Mutating a nanobody against an SprT-like protein

The target is an SprT-like domain-containing protein from Alphaproteobacteria, possibly a single domain of it, and the binder is a nanobody. All structures and outcomes here are computed predictions rather than measurements, and real binding may differ.

Target sequence: MTPAKLVASLPESIRVGPHSIAIHAMDSRQAAEGRCYGFFSSIENRISIDGDMATLSRVCDTFLHEVTHAIWWAYGIEVGDCEERVVSIMGTAWTQVYRDNPWLLDWLKKALK

Starting nanobody: QVQLQESGGGLVQAGGSLRLSCAASGYSISDYHLGWYRQAPGKEREFVAAISSIGLTNYADSVKGRFTISRDNAKNTVYLQMNSLKPEDTAVYYCAAQYKDSYGKIYWGQGTQVTVSS

Modelled complex:
Amino acid sequence: MTPAKLVASLPESIRVGPHSIAIHAMDSRQAAEGRCYGFFSSIENRISIDGDMATLSRVCDTFLHEVTHAIWWAYGIEVGDCEERVVSIMGTAWTQVYRDNPWLLDWLKKALK
Amino acid sequence: QVQLQESGGGLVQAGGSLRLSCAASGYSISDYHLGWYRQAPGKEREFVAAISSIGLTNYADSVKGRFTISRDNAKNTVYLQMNSLKPEDTAVYYCAAQYKDSYGKIYWGQGTQVTVSS
């Protein structure tokens, strides 16, 4: 399993709360010019990630990072929310993400060996 | 927080063109994902176009090939070039901004009216 094949194995979207968030793989030129591994855009309802990262761990870290941004947006977490509110929402949201996306556990198993 | 001011709206005949501008203040837009939404009377606000902080563009199917989004970070401005306008493009157009490394909160402009007559 290469990092590029791991990215290519992502489905077209991930469900986060009520939203179906598109998943877009950037070509390496676009990612290099932007100097980023990935981003979440609520404006586009889309996660974009570098299609050719150096390691499986970077792919996994990047994807989960962007899903975490999507969770913040979808569940209304804001700057200044107390720690307990954030922790409670994150636990609920990740549980639902795993339930709504059966492919995700298998994908993580590949990323983490 | 970033503040957004749209301009360039107006009345235009079908088949015509308009260029919307959205000037940002308070913060540089270079670290923002930017976009345009529109809202017709009695309808929900809908996605039109986006340009990411790294220049990737995305368009609603209804405007592909007719509208072009662009950004000028030096002028702190995002643009929407609207060509081949149709009556169904009549709406209030809103500029939108989201900080690239944040929780997805969208900052909105106050909107500019575009009216396309037949």

Residues are numbered sequentially along each chain, not by an antibody scheme. The starting design sits over a target strand, F39 to S41, and the loop that follows it, S42 to E44. From CDR1, H33 lies against target F39 and S41. In CDR2, S52, I54 and L56 surround F39, while A50 and N58 meet target E44. Framework residue Y37 hydrogen bonds to the backbone of target I43.

In CDR3, A96, Q98 and I106 gather around I43, and both Q98 and the backbone of G104 hydrogen bond to target S42. Further out, the backbones of binder S102 and Y103 bond to target H69 and W73, respectively.

Variant 1. With L56I in CDR2 and Q98S in CDR3, predicted affinity is higher than at the start. I56 keeps leucine's contacts with target M26 and Q30 but loses F39. The short S98 still bonds to target S42 and touches I43, while giving up glutamine's bonds to the target backbone and its contact with S41. Binder Y103 also loses its bond to W73. These losses do not explain the gain, but both mutations enter the running best.

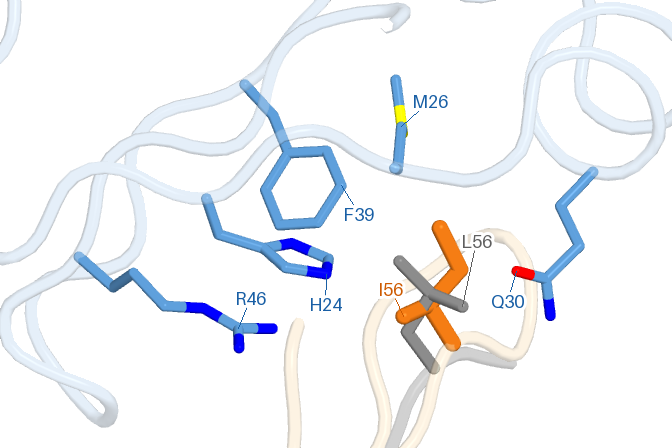
L56I, with the old side chain in gray, the new one in orange, and target residues including M26, Q30 and F39 in blue. The close-ups each come from a single predicted structure, whose polar contacts are dashed; the text counts only contacts that most of the models share.

Variant 2. Combining I56K in CDR2 with Y103N in CDR3 is predicted to be very harmful. In the running best, I56 rests on target M26 and Q30, and Y103 on W72 and V79, whereas the variant cannot be placed reliably. Putting polar groups against two largely nonpolar patches may be the cause.

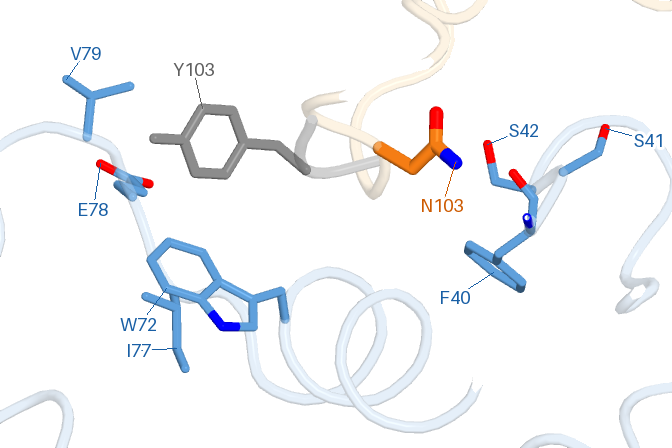
Y103N laid onto the earlier design's pose, near target W72, E78 and V79.

Variant 3. The design carrying G35Y in CDR1 and I56Q in CDR2 is expected to be a much weaker binder. No dependable binding mode emerges. G35 only grazes target I43, but a tyrosine there may find too little room, and glutamine puts an amide where isoleucine meets target M26. Either could be responsible.

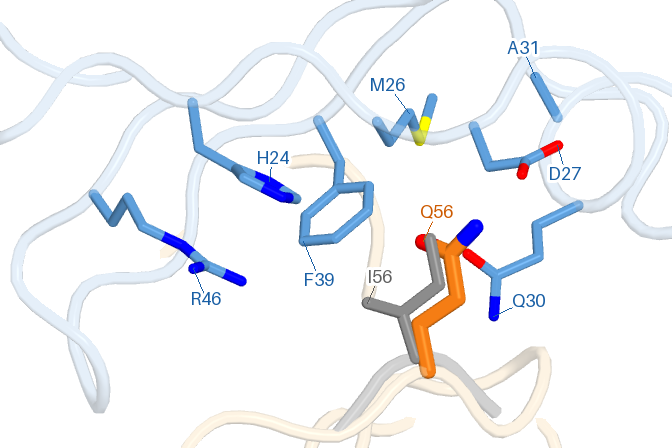
I56Q superimposed on the earlier pose, with target M26, Q30 and F39.

Variant 4. I56L in CDR2 and S102Q in CDR3 leave predicted affinity about the same. Leucine keeps target M26 and trades Q30 for F39, and binder Y103 picks up target E78. Neither residue at 102 makes a lasting contact. Position 56 seems to accept either hydrophobic isomer, and the running best stays as it is.

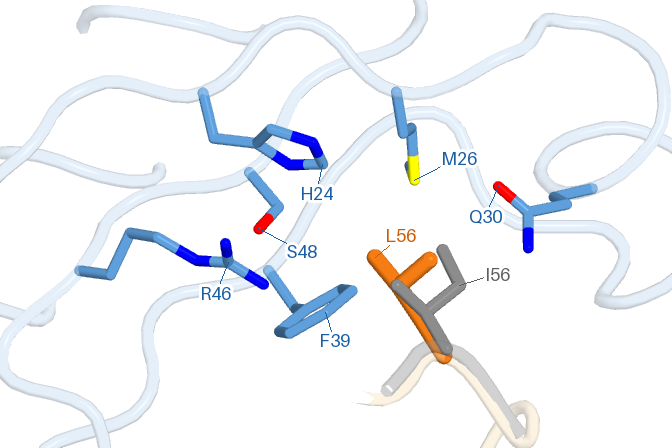
I56L beside target M26, Q30 and F39.

Variant 5. After A96L and S98G, both in CDR3, the modelled interface deteriorates sharply. A96 and S98 both touch target I43, and S98 bonds to S42, but the variant has no trustworthy placement. Leucine may crowd I43, while glycine removes the bonding hydroxyl and could loosen the backbone.

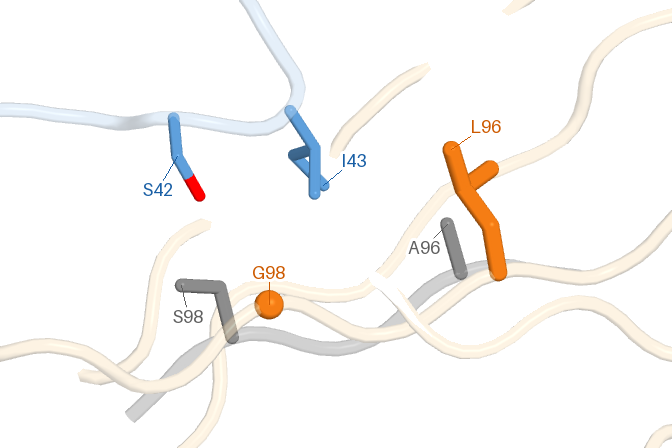
A96L and S98G with target S42 and I43.

Variant 6. S28T in CDR1 together with G104I in CDR3 is predicted to be harmful. Position 28 has no consistent target contact before or after. The backbone bond from G104 to target S42 disappears, and isoleucine offers no steady contact in return. Glycine may permit a loop shape that a branched residue resists.

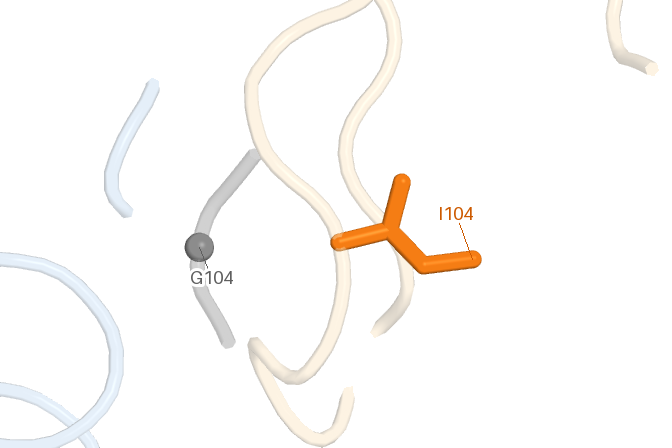
G104I, with the old binder laid onto the new pose and no target residue near enough to draw.

Variant 7. Two CDR2 mutations, S52I and N58L, make predicted affinity far lower. In the running best, S52 touches target F39, while N58 hydrogen bonds to E44 and lies against R46. The variant's pose is uncertain. Leucine cannot make that bond and suits charged neighbours poorly, and isoleucine may be too bulky beside F39.

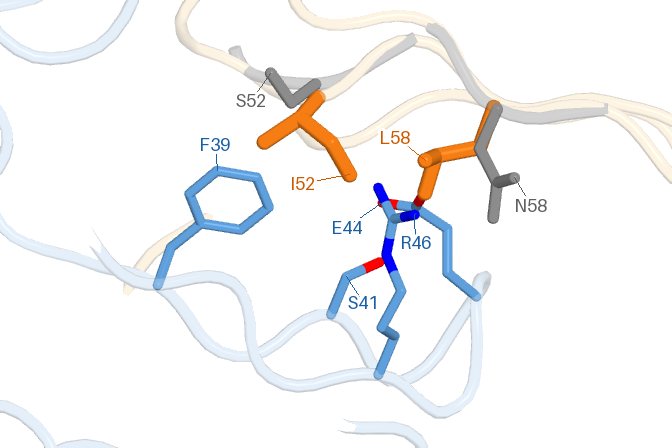
S52I and N58L overlaid on the earlier pose, with target F39, S41, E44 and R46.

Variant 8. With Y99H and Y103P in CDR3, the modelled interface improves. Neither residue at 99 engages the target steadily. Where Y103 leans on target W72 and V79, P103 lies against F40 and H69, and its backbone bonds to S42 as G104 loses its own bond there. Proline's ring may stiffen the loop in a suitable shape, although its effect is not separated from that of Y99H. Both are carried forward.

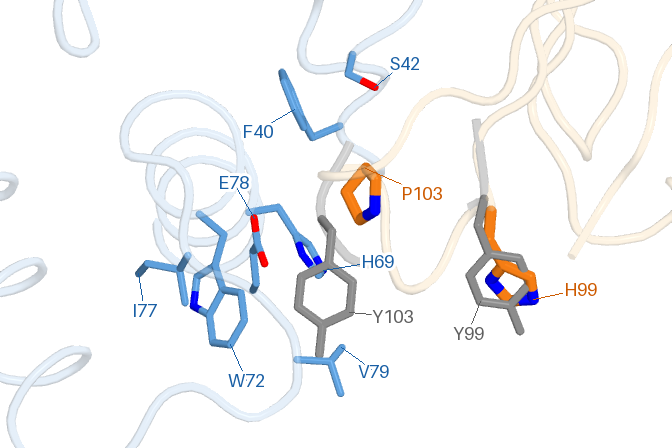
Y103P and Y99H, with target F40, S42, H69, W72 and V79.

Variant 9. Adding S98E and D101E in CDR3 gives what is expected to be a stronger binder. Serine bonds only to target S42, whereas E98 bonds to S41, S42 and the backbone of S42 and I43, and lies against all three. A carboxylate can accept several hydrogen bonds, which plausibly suits this loop's hydroxyls and backbone amides. Residue 101 just brushes target H69 in either form. Binder G104 regains its bond to S42, P103 and I106 lose their contacts with that residue, and I54 leaves target F39. This becomes the running best.

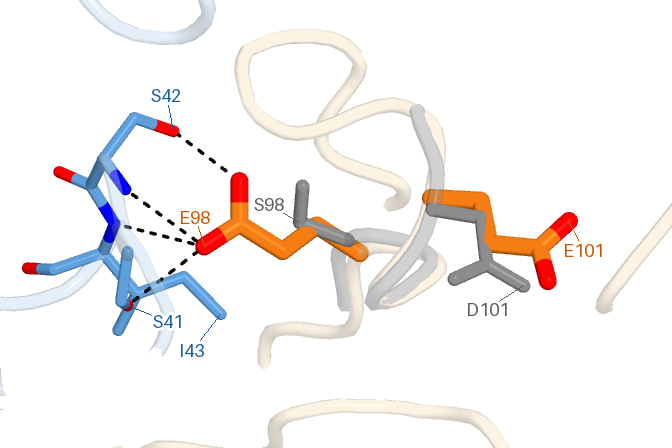
S98E and D101E, with target S41, S42 and I43.

Variant 10. S28T in CDR1 and E101D in CDR3 are predicted to be harmless, with no clear gain, and are not kept. Position 28 still lacks a steady partner, and 101 still only skims target H69. This suggests that S98E drives the gain in variant 9, and G104I the loss in variant 6.

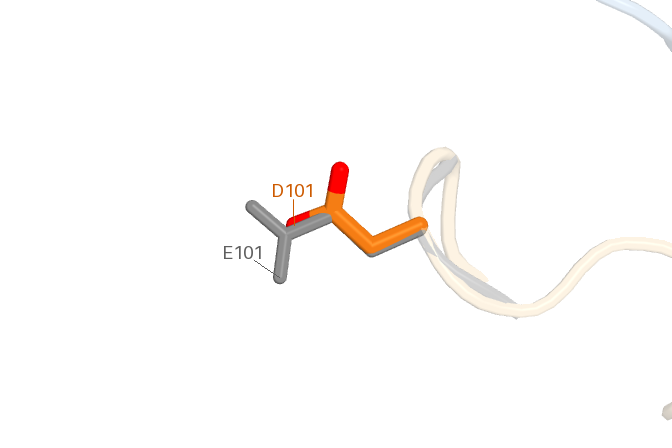
E101D, with no target residue close enough to be shown.

Variant 11. With L34G in CDR1 and I56T in CDR2, predicted affinity is essentially unchanged. Residue 34 has only a glancing contact with target I43 either way. I56, which by now touches target M26, Q30 and F39, gives way to a threonine that reaches only Q30. Binder I54 regains F39, perhaps compensating. Neither mutation is adopted.

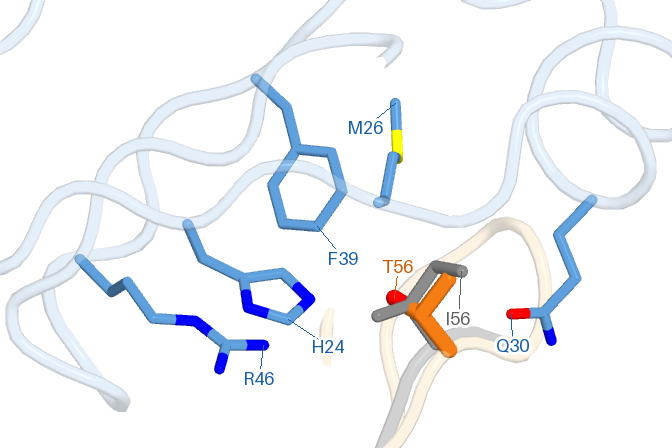
I56T near target M26, Q30 and F39.

Variant 12. G35E in CDR1 plus G104K in CDR3 is predicted to be severely harmful. G35 lies just within reach of target I43 and G104 bonds to S42, but no reliable complex is found once both are replaced. Long, charged side chains may not fit at these sites, in line with the earlier variants that replace either glycine.

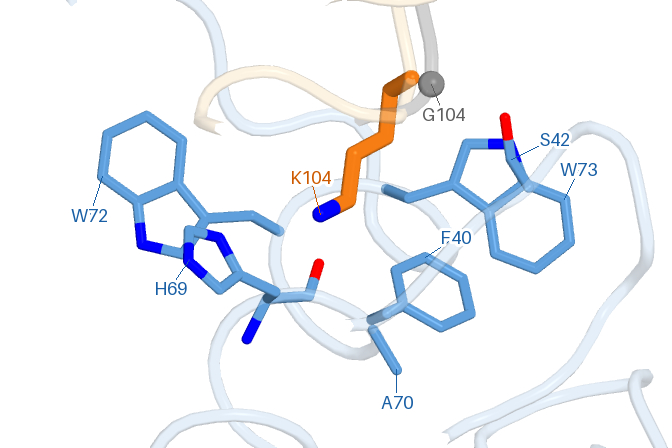
G104K placed on the earlier pose, among target F40, S42, H69 and W73.

Variant 13. For E98Q and I106T, both in CDR3, predicted affinity is much lower. Q98 still bonds to target S42 but loses S41 and the bond to the I43 backbone. T106 exchanges nonpolar contact with I43 for a bond to S42, while binder G104 loses its bond and I54 returns to target F39. An amide probably replaces the carboxylate poorly here, though the lost packing at 106 may matter too.

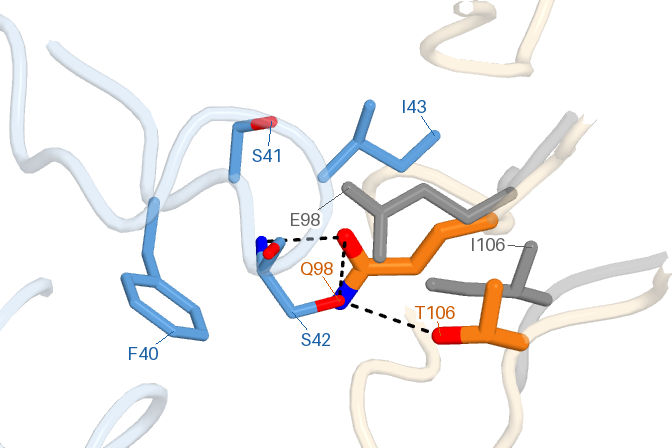
E98Q and I106T beside target F40, S41, S42 and I43.

Variant 14. When I56M in CDR2 is paired with I106Y in CDR3, the modelled interface deteriorates greatly. I56 covers target M26, Q30 and F39, and I106 touches I43, but their replacements cannot be located with confidence. Both can make hydrophobic contacts, so size or shape may be the difficulty.

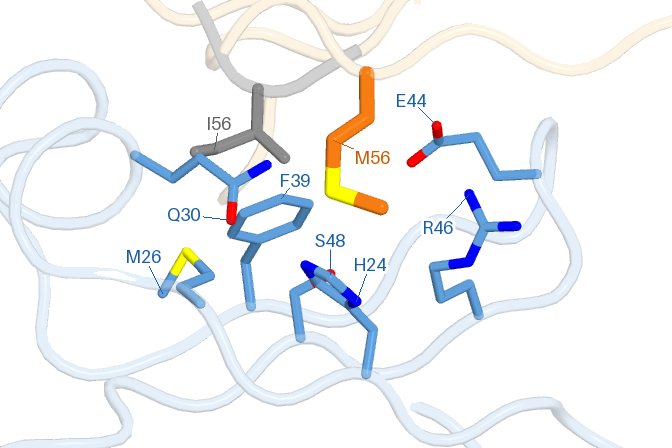
I56M set onto the earlier pose, with target M26, Q30 and F39.

Variant 15. I54V in CDR2 and P103Y in CDR3 yield a design expected to be a far weaker binder. It has no well-defined pose. Valine shortens a side chain that reaches target M26, G34 and C36, and tyrosine replaces the proline lying on F40 and H69. Earlier designs accommodate Y103, so any cost it carries may depend on the surrounding sequence.

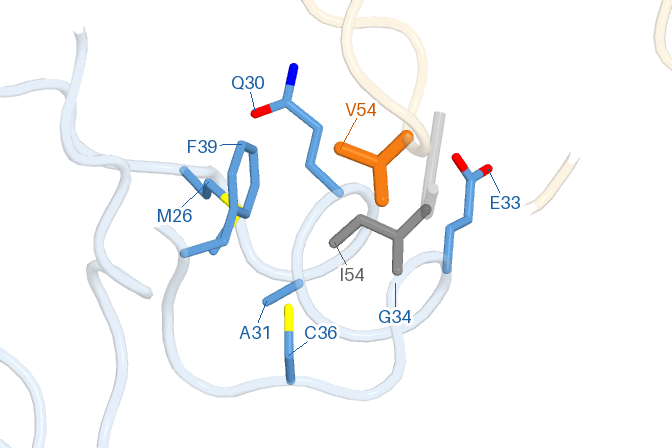
I54V laid over the earlier pose, near target M26, G34, C36 and F39.

Variant 16. I54F in CDR2 with E101M in CDR3 is predicted to be strongly harmful. F54 keeps target G34 and C36 and swaps M26 for F39, while M101, like glutamate, hardly reaches H69. These modest contact changes do not account for so large a loss.

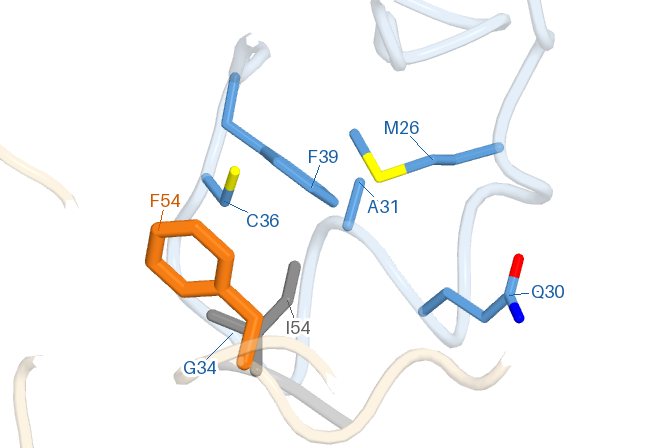
I54F with target M26, G34, C36 and F39.

Variant 17. G35R in CDR1 and I106D in CDR3 send predicted affinity far lower. The variant's placement is unreliable. I106 lies against target I43 and G35 is at its edge, so a likely reason is the cost of bringing charges next to that hydrophobic side chain, perhaps worsened by arginine's bulk.

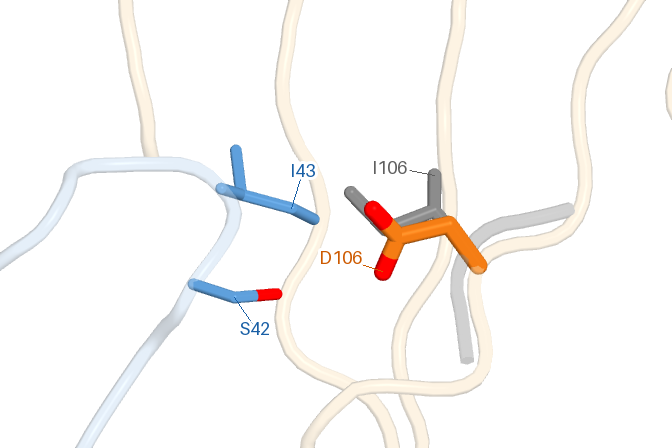
I106D superimposed on the earlier pose, beside target S42 and I43.

Variant 18. With S52W in CDR2 and P103A in CDR3, the modelled interface deteriorates severely. No convincing arrangement remains to compare with S52 on target F39 and P103 on F40 and H69. Tryptophan, like isoleucine before it, may overfill position 52, and alanine gives up proline's rigidity.

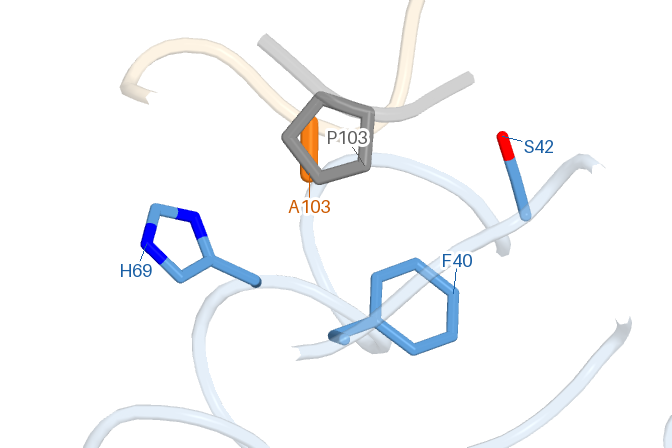
P103A overlaid on the earlier pose, with target F40, S42 and H69.

The best design overall is variant 9, which differs from the start by L56I, Q98E, Y99H, D101E and Y103P. Its interface is modelled with confidence, and its predicted affinity is far higher than that of the starting design.

Final nanobody: QVQLQESGGGLVQAGGSLRLSCAASGYSISDYHLGWYRQAPGKEREFVAAISSIGITNYADSVKGRFTISRDNAKNTVYLQMNSLKPEDTAVYYCAAEHKESPGKIYWGQGTQVTVSS

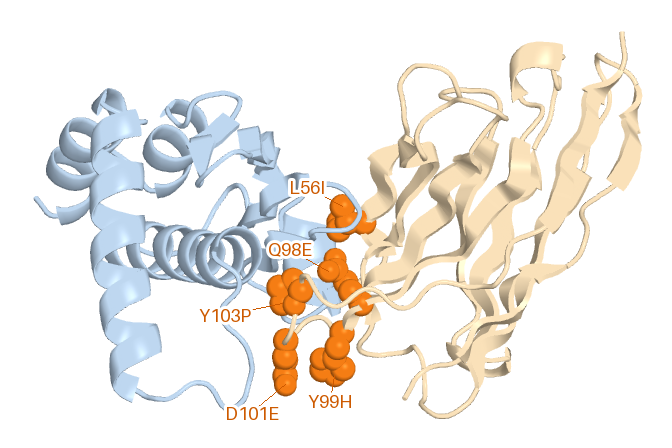
The final complex, with the target in pale blue, the binder in pale orange, and side chains that differ from the start as orange spheres.

The predictions favor a binder that grips the target from S41 to E44. Glutamate at binder position 98 supplies the central hydrogen bonds, supported by Y37, N58 and the backbone of G104, while Y37, F47, A96 and I106 enclose target I43 in largely nonpolar surface. Proline at 103 fits against target F40 and H69. On the neighbouring patch around target F39 and M26, the favored binder residues are H33, a small serine at 52, isoleucine at 54, and isoleucine, leucine or threonine at 56. Binder positions 28 and 101 accept conservative changes.

The predictions argue against replacing the glycines at 35 and 104, adding bulk at 52, 54 or 96, and exchanging I106 for a polar, charged or aromatic residue. Each of these cautions comes from paired mutations, so the share of any single change remains an inference.